A lone tryptophan, set on a strand among helices and loops, marks this binding site on a CoA-binding domain-containing protein from Tremella mesenterica. The binder is a helical miniprotein of 94 residues. Every structure and binding effect described here is computed, and however believable, none has been measured.

Target sequence: MSTQSDMLNPAMKSFILAPRFAVIGRILSDPTRFDNKVLRFYLSHSLPVTPIKPQSSPQTPSQISEETIEGLSVLSDIAQLGDITNTAISVIIRPDVGVPMIKRLFTGENQPWGVWFQPGAENEELDKFVKENKLEDKVIYGGPCILRS

Starting binder: SPSGESEEEIAEEVERLIRRFRRLLAELNRLIRELEEEPSEEIRERIERLIEEMKRVARRAKRRGNPEQRRRVRRLVRALILASFRYEDVKERQ

Computed backbone of the complex, before any changes:
């Protein structure tokens, strides 16, 4: 049987139709790294996108939002995004950081438009969470890469 | 380079770019359907060149367009992305 995260599934179609996007990455500023390339995917298609570099500790004052990447202000916390229901989120960060963050988002009052975990950002915990909560229509994982060609 | 272009001249150029993008998108969809019926490296190469040309057209239209035109371009770019996803799916099945 084909996997539920195979090509051109309904979640991928819905994802790209979002009014705006966010990219969660570790560095985001280095053009040789995958997280920057995903950010540049949105920029190359002239789509509105916000880079997010989460911190591992709740030291909010030290999160300094003065950083810019590609002329975009960088957020330090996904909670700083407004209007999450209209935001589709690309995740390119270690699963032990990204997966709990997204799980918390889905248990909140407002759910994101969609979430795309790029290869390397997912784990068994995510797979279990998606299946148990029937989120296959909103969460893309298991291999598909937004950078196609 | 024409300096001193009026807002009207710029808007007309952007409308021409949008029309060109729509024609290219229609051609792209036709080529993808043809590839789906019969594998062809020549058609794959044409599709890839067409996608890159469409990106260039969209970038110019976005840079020069007014807010309403830029919204239309963004919608068309989403159609391009979805067509690109379909193309990748067709390639993998072959």

The binder's third helix supplies most of the starting contacts, lying against the target's Leu8, Ile16, Phe41 and Trp116, while its second helix meets the target's His45 and Ser46. Each candidate is built on, and compared with, the best design so far, called the baseline.

## Positions 77 and 92

What does V77Y/E92N do? The predicted effect is strongly negative, and no reliable binding pose emerges. In the baseline, the binder's Val77 rests on the target's His45, while its Glu92 only grazes the target's Arg148. A tyrosine ring may be too large for the valine's space, though the lost negative charge could also matter.

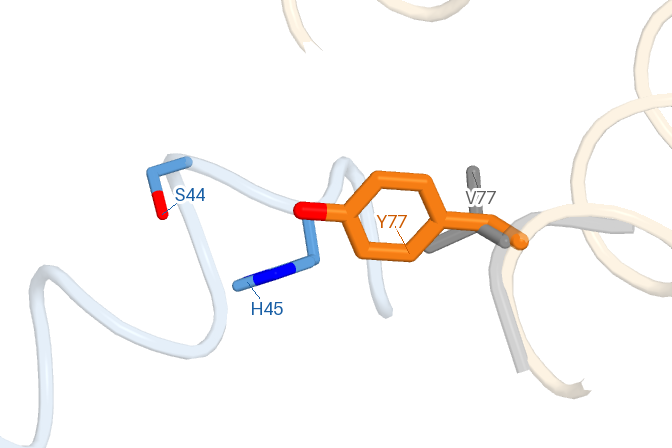
V77Y, laid onto the baseline's pose near the target's Ser44 and His45, with the old side chain gray, the new one orange and target residues blue. Here and below, any dashes link polar atoms that lie close in one sampled model; the text counts only contacts that most of the models share.

## Positions 74 and 78

How does R74L/R78E fare? It is a far poorer predicted binder and cannot be placed with confidence. The binder's Arg74 makes little contact, but its Arg78 hydrogen-bonds to the backbone of the target's Ile16 and Ala18. Glutamate cannot donate hydrogen bonds to backbone carbonyls, which makes it the likelier culprit.

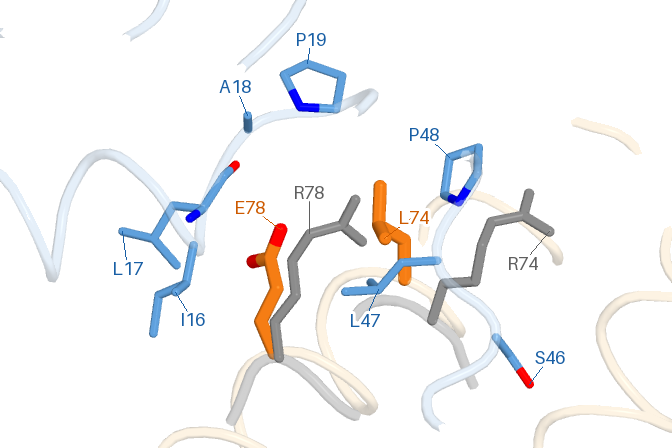
R74L/R78E beside the target's Ile16 to Pro19 and Ser46 to Pro48.

## Position 93

Does R93A make a difference? It comes out ahead in the prediction and becomes the baseline. Neither arginine nor alanine holds a steady target contact here, but one helical turn away the binder's Asp89 gains a hydrogen bond to the backbone of the target's Leu8. Removing a nearby positive charge may free the aspartate, an indirect effect at most.

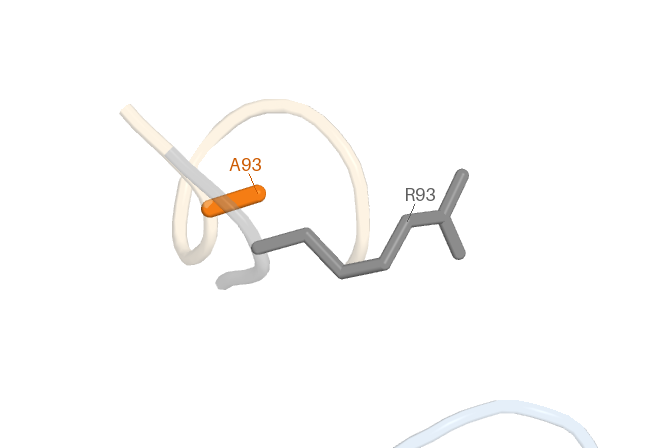
R93A, with no target residue close enough to be drawn.

## Positions 55 and 81

What follows from K55Q/I81F? This candidate is expected to be a much weaker binder, and its pose is uncertain. The binder's Lys55 leans on the target's His45, and its Ile81 nestles among the target's Ile16, Phe41 and His45. A rigid phenyl ring may overfill that spot, although the two edits are not separated.

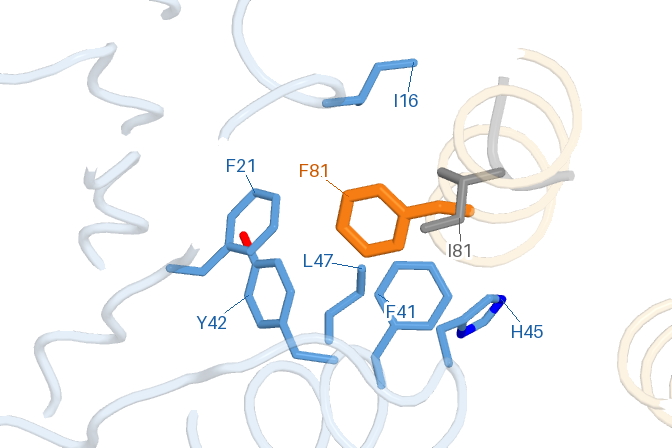
I81F among the target's Ile16, Phe21, Phe41, Tyr42, His45 and Leu47.

## Positions 59 and 85

Where does R59M/F85E land? It falls far behind in the prediction, without a dependable pose. The binder's Arg59 hardly reaches the target, whereas its Phe85 covers the target's Leu8, Met12, Ile16, Trp116 and Arg148. Putting a carboxylate on this largely nonpolar patch probably costs both packing and the energy needed to strip away water.

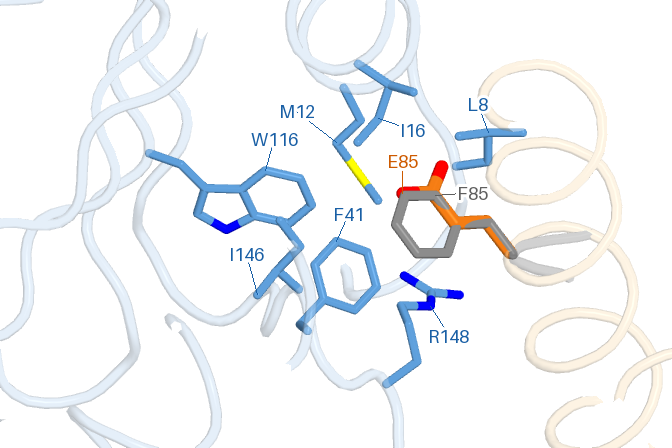
F85E, laid onto the baseline's pose near the target's Leu8, Met12, Ile16, Phe41, Trp116 and Arg148.

## Positions 59 and 89

What is the effect of R59I/D89E? The candidate is markedly inferior by the score. The binder's Ile59 remains peripheral. Like the aspartate before it, Glu89 touches the target's Met7 and pairs with its Arg148, but the hydrogen bond to the target's Leu8 backbone disappears. The longer side chain may overshoot, and a new salt bridge from the binder's Glu92 to the same arginine does not compensate.

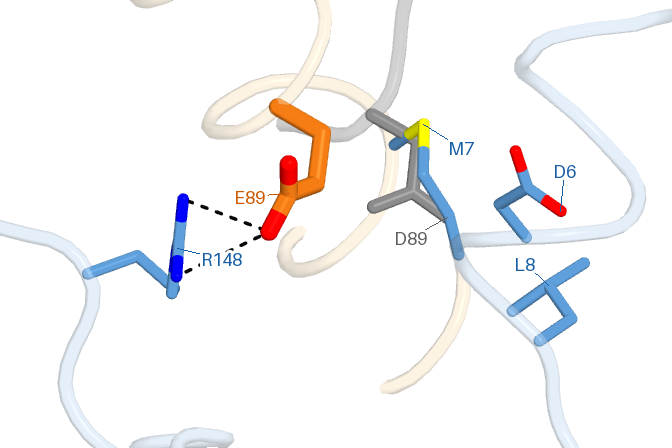
D89E beside the target's Asp6, Met7, Leu8 and Arg148.

## Positions 74 and 78, second pairing

How does R74Y/R78K compare? It is a far better predicted binder, and both edits are carried forward. The binder's Tyr74 lies against the target's Pro48, as the arginine did, and aromatic rings generally suit proline. The binder's Lys78 still packs against the target's Ile16, Leu17 and Leu47, but its backbone hydrogen bonds go to Leu17 and Ala18, where arginine used Ile16, Ala18 and Pro19. The gain may reflect a better fit, and neither edit can claim it alone.

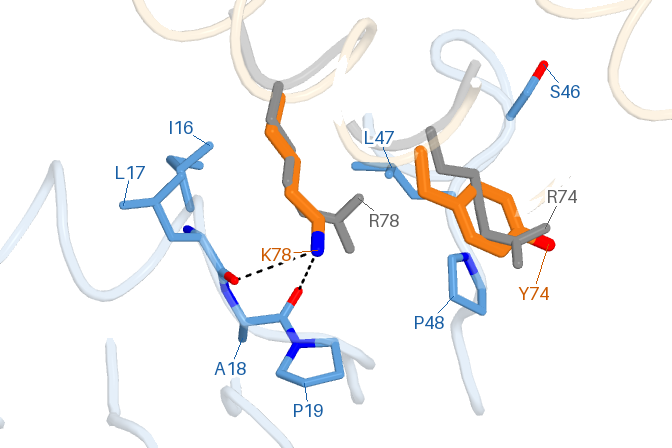
R74Y/R78K against the target's Ile16 to Pro19 and Ser46 to Pro48.

## Positions 55 and 62

What happens with K55Q/K62H? The predicted effect is large and negative. The binder's Gln55 adds a hydrogen bond to the target's His45, and its His62 keeps the contact with the target's Ser46. Elsewhere, however, the binder's Val77 leaves the target's Leu47 and its Asp89 loses the bond to the target's Leu8. A local gain seems to come with poorer seating of the third helix.

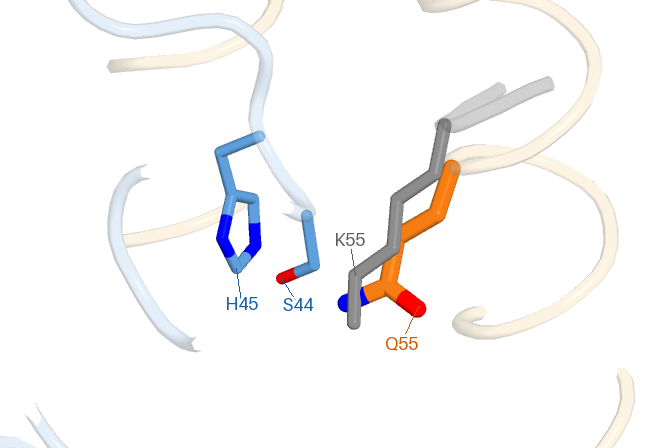
K55Q next to the target's Ser44 and His45.

## Positions 74 and 78, third pairing

What does Y74H/K78M bring? It is expected to be a considerably weaker binder. The binder's His74 trades the target's Pro48 for Pro19 and Leu47, and bonds to the Ala18 backbone. Met78 retains packing on the target's Ile16 and Leu17 but cannot supply lysine's hydrogen bonds, and the binder's Leu82 slips off the target's Lys13 and Ile16. Nonpolar packing alone appears insufficient at 78, though the histidine may share the blame.

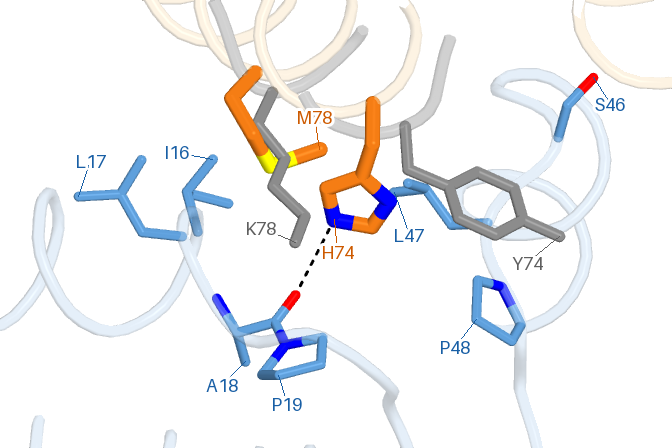
Y74H/K78M beside the target's Ile16 to Pro19 and Ser46 to Pro48.

## Positions 55 and 58

How does K55R/A58R perform? It comes out far behind in the prediction. The binder's Arg58 reaches the backbone of the target's Ser44, and its Tyr74 gains backbone bonds too, but Arg55 gives up lysine's contact with the target's His45. The binder's Val77 and Phe85 also lose the target's Leu47 and Met12, respectively. The added hydrogen bonds apparently do not repay the lost packing.

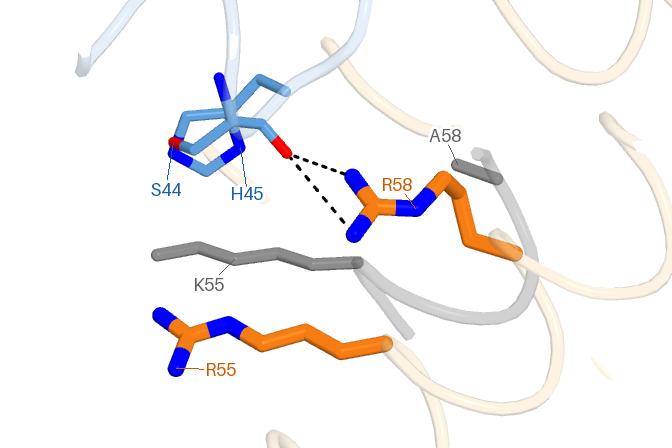
K55R/A58R near the target's Ser44 and His45.

## Positions 42 and 84

Does E42R/S84G matter? By the score it is greatly inferior. Neither binder position has a steady target contact before or after, and the only loss is between the binder's Asp89 and the target's Met7. The contacts explain little, but glycine tends to destabilize helices and may loosen this one.

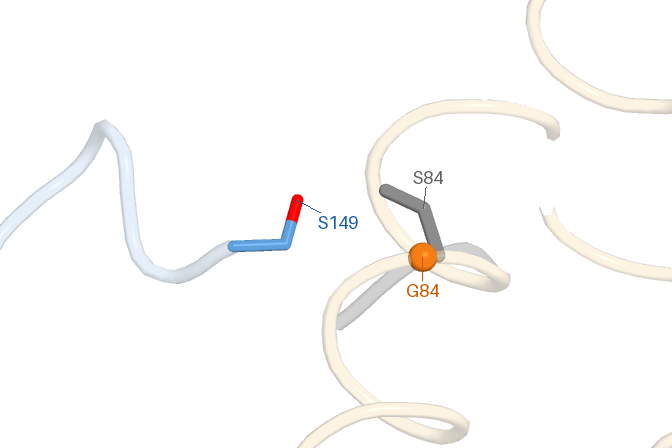
S84G near the target's Ser149.

## Positions 81 and 88

What comes of I81L/E88D? The result is a much poorer predicted binder. The binder's Leu81 touches the same target residues as isoleucine, and its Asp88 adds a salt bridge to the target's Arg148. Yet the binder's Lys78 stops packing on the target's Ile16, and its Phe85 leaves the target's Met12. Even an isomer may shift its neighbors, though the shorter acid could also be responsible.

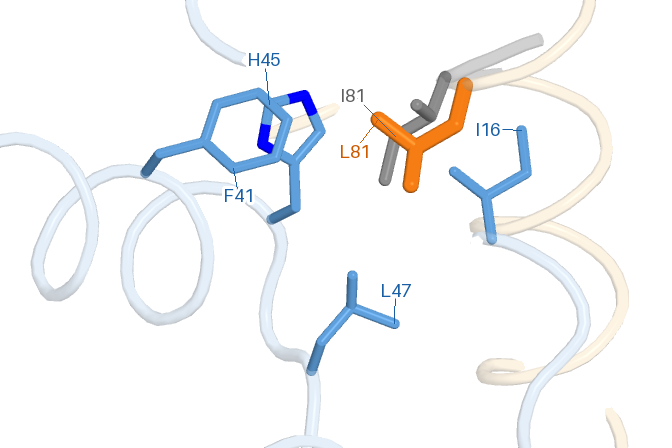
I81L among the target's Ile16, Phe41, His45 and Leu47.

## Positions 62 and 77

Where does K62G/V77L stand? Its predicted effect is sharply negative. Glycine removes the contact between the binder's Lys62 and the target's Ser46, and may weaken the second helix. The binder's Leu77 keeps the target's His45 but loses its Leu47, so the larger side chain buys no extra packing.

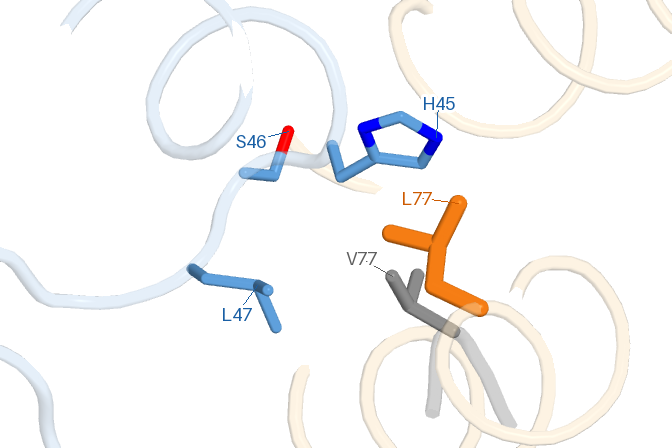
V77L beside the target's His45, Ser46 and Leu47.

## Positions 59 and 77

What does R59K/V77A change? This candidate is expected to be a stronger binder and takes over as the baseline. The backbone of the binder's Lys59 hydrogen-bonds to the target's Ser46, which arginine only brushed. The binder's Ala77 keeps the target's Leu47 while releasing His45. The binder's Leu82 gains the target's Leu17, as Lys78 loses its hydrogen bond to that residue. A smaller side chain at 77 may let the helices settle closer, consistent with the tyrosine and leucine results, but it is not tested alone.

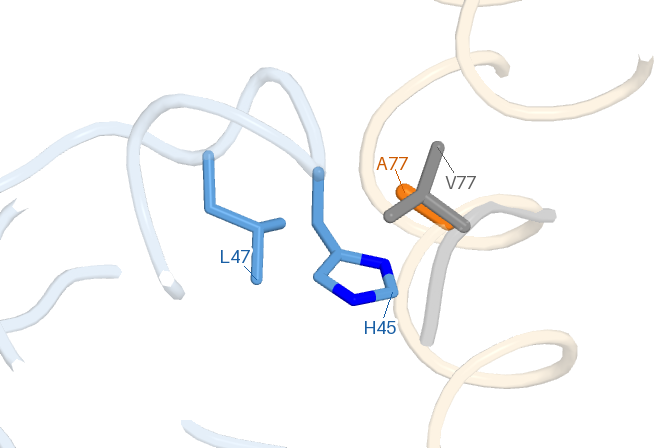
V77A next to the target's His45 and Leu47.

## Positions 58 and 81

How does A58T/I81Y turn out? It ends far behind in the prediction, with no trustworthy pose. The binder's Ala58 only skims the target's Ser46, while its Ile81 is enclosed by the target's Ile16, Phe41 and His45. As with phenylalanine, a ring at 81 probably does not fit, although threonine's poor helix-forming tendency may contribute.

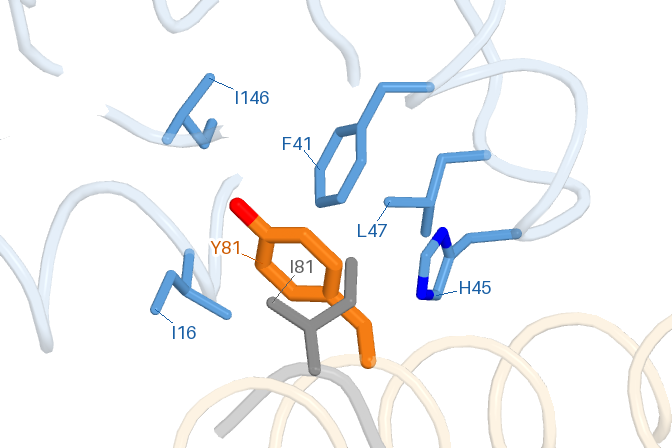
I81Y among the target's Ile16, Phe41, His45, Leu47 and Ile146.

## Position 82

What does L82Q do? It is a poorer predicted binder. The binder's Leu82 packs against the target's Lys13, Ile16 and Leu17, all of which glutamine scarcely meets. The binder's Lys78 regains its bond to the target's Leu17 backbone, but its Phe85 loses the target's Met12. This single edit suggests that 82 needs a nonpolar side chain.

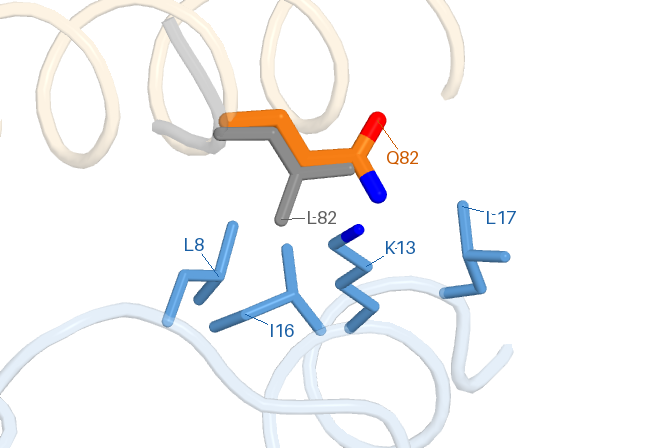
L82Q near the target's Leu8, Lys13, Ile16 and Leu17.

## What the target wants

The best design carries R59K/R74Y/V77A/R78K/R93A. It is a far better predicted binder than the start, and its interface is modelled with confidence.

Final binder: SPSGESEEEIAEEVERLIRRFRRLLAELNRLIRELEEEPSEEIRERIERLIEEMKRVAKRAKRRGNPEQRRRVYRLAKALILASFRYEDVKEAQ

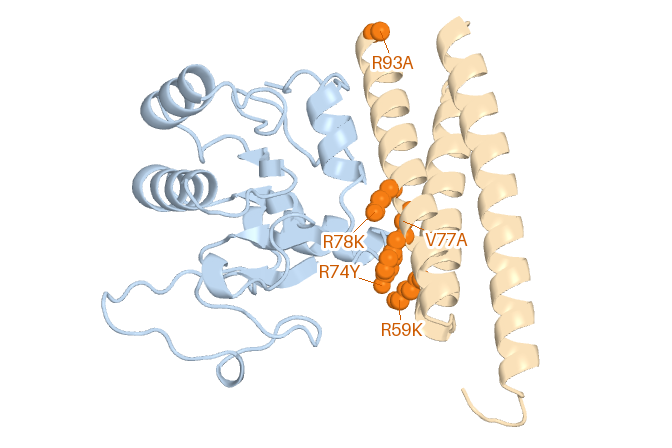
The final complex, with the target pale blue, the binder pale orange and side chains that differ from the start as orange spheres.

The predictions favor a nonpolar core on the binder's third helix: isoleucine at 81 against the target's Ile16, Phe41 and His45, leucine at 82 against its Lys13, Ile16 and Leu17, and phenylalanine at 85 over its Leu8, Met12 and Trp116. On one side, they favor tyrosine at 74 on the target's Pro48, a small residue at 77, and lysine at 78 to bond with the target's Ala18 backbone. On the other, they favor aspartate at 89 for the target's Leu8 backbone, glutamates at 88 and 92 near its Arg148, and alanine over arginine at 93. Binder lysines at 55, 59 and 62 line the target's His45 and Ser46.

The predictions disfavor bulk at binder positions 77 and 81, polar replacements at 82 and 85, loss of the donor at 78, glycine in the helices, and new polar bonds won at the cost of packing. Most of these preferences come from paired edits, so each remains an inference.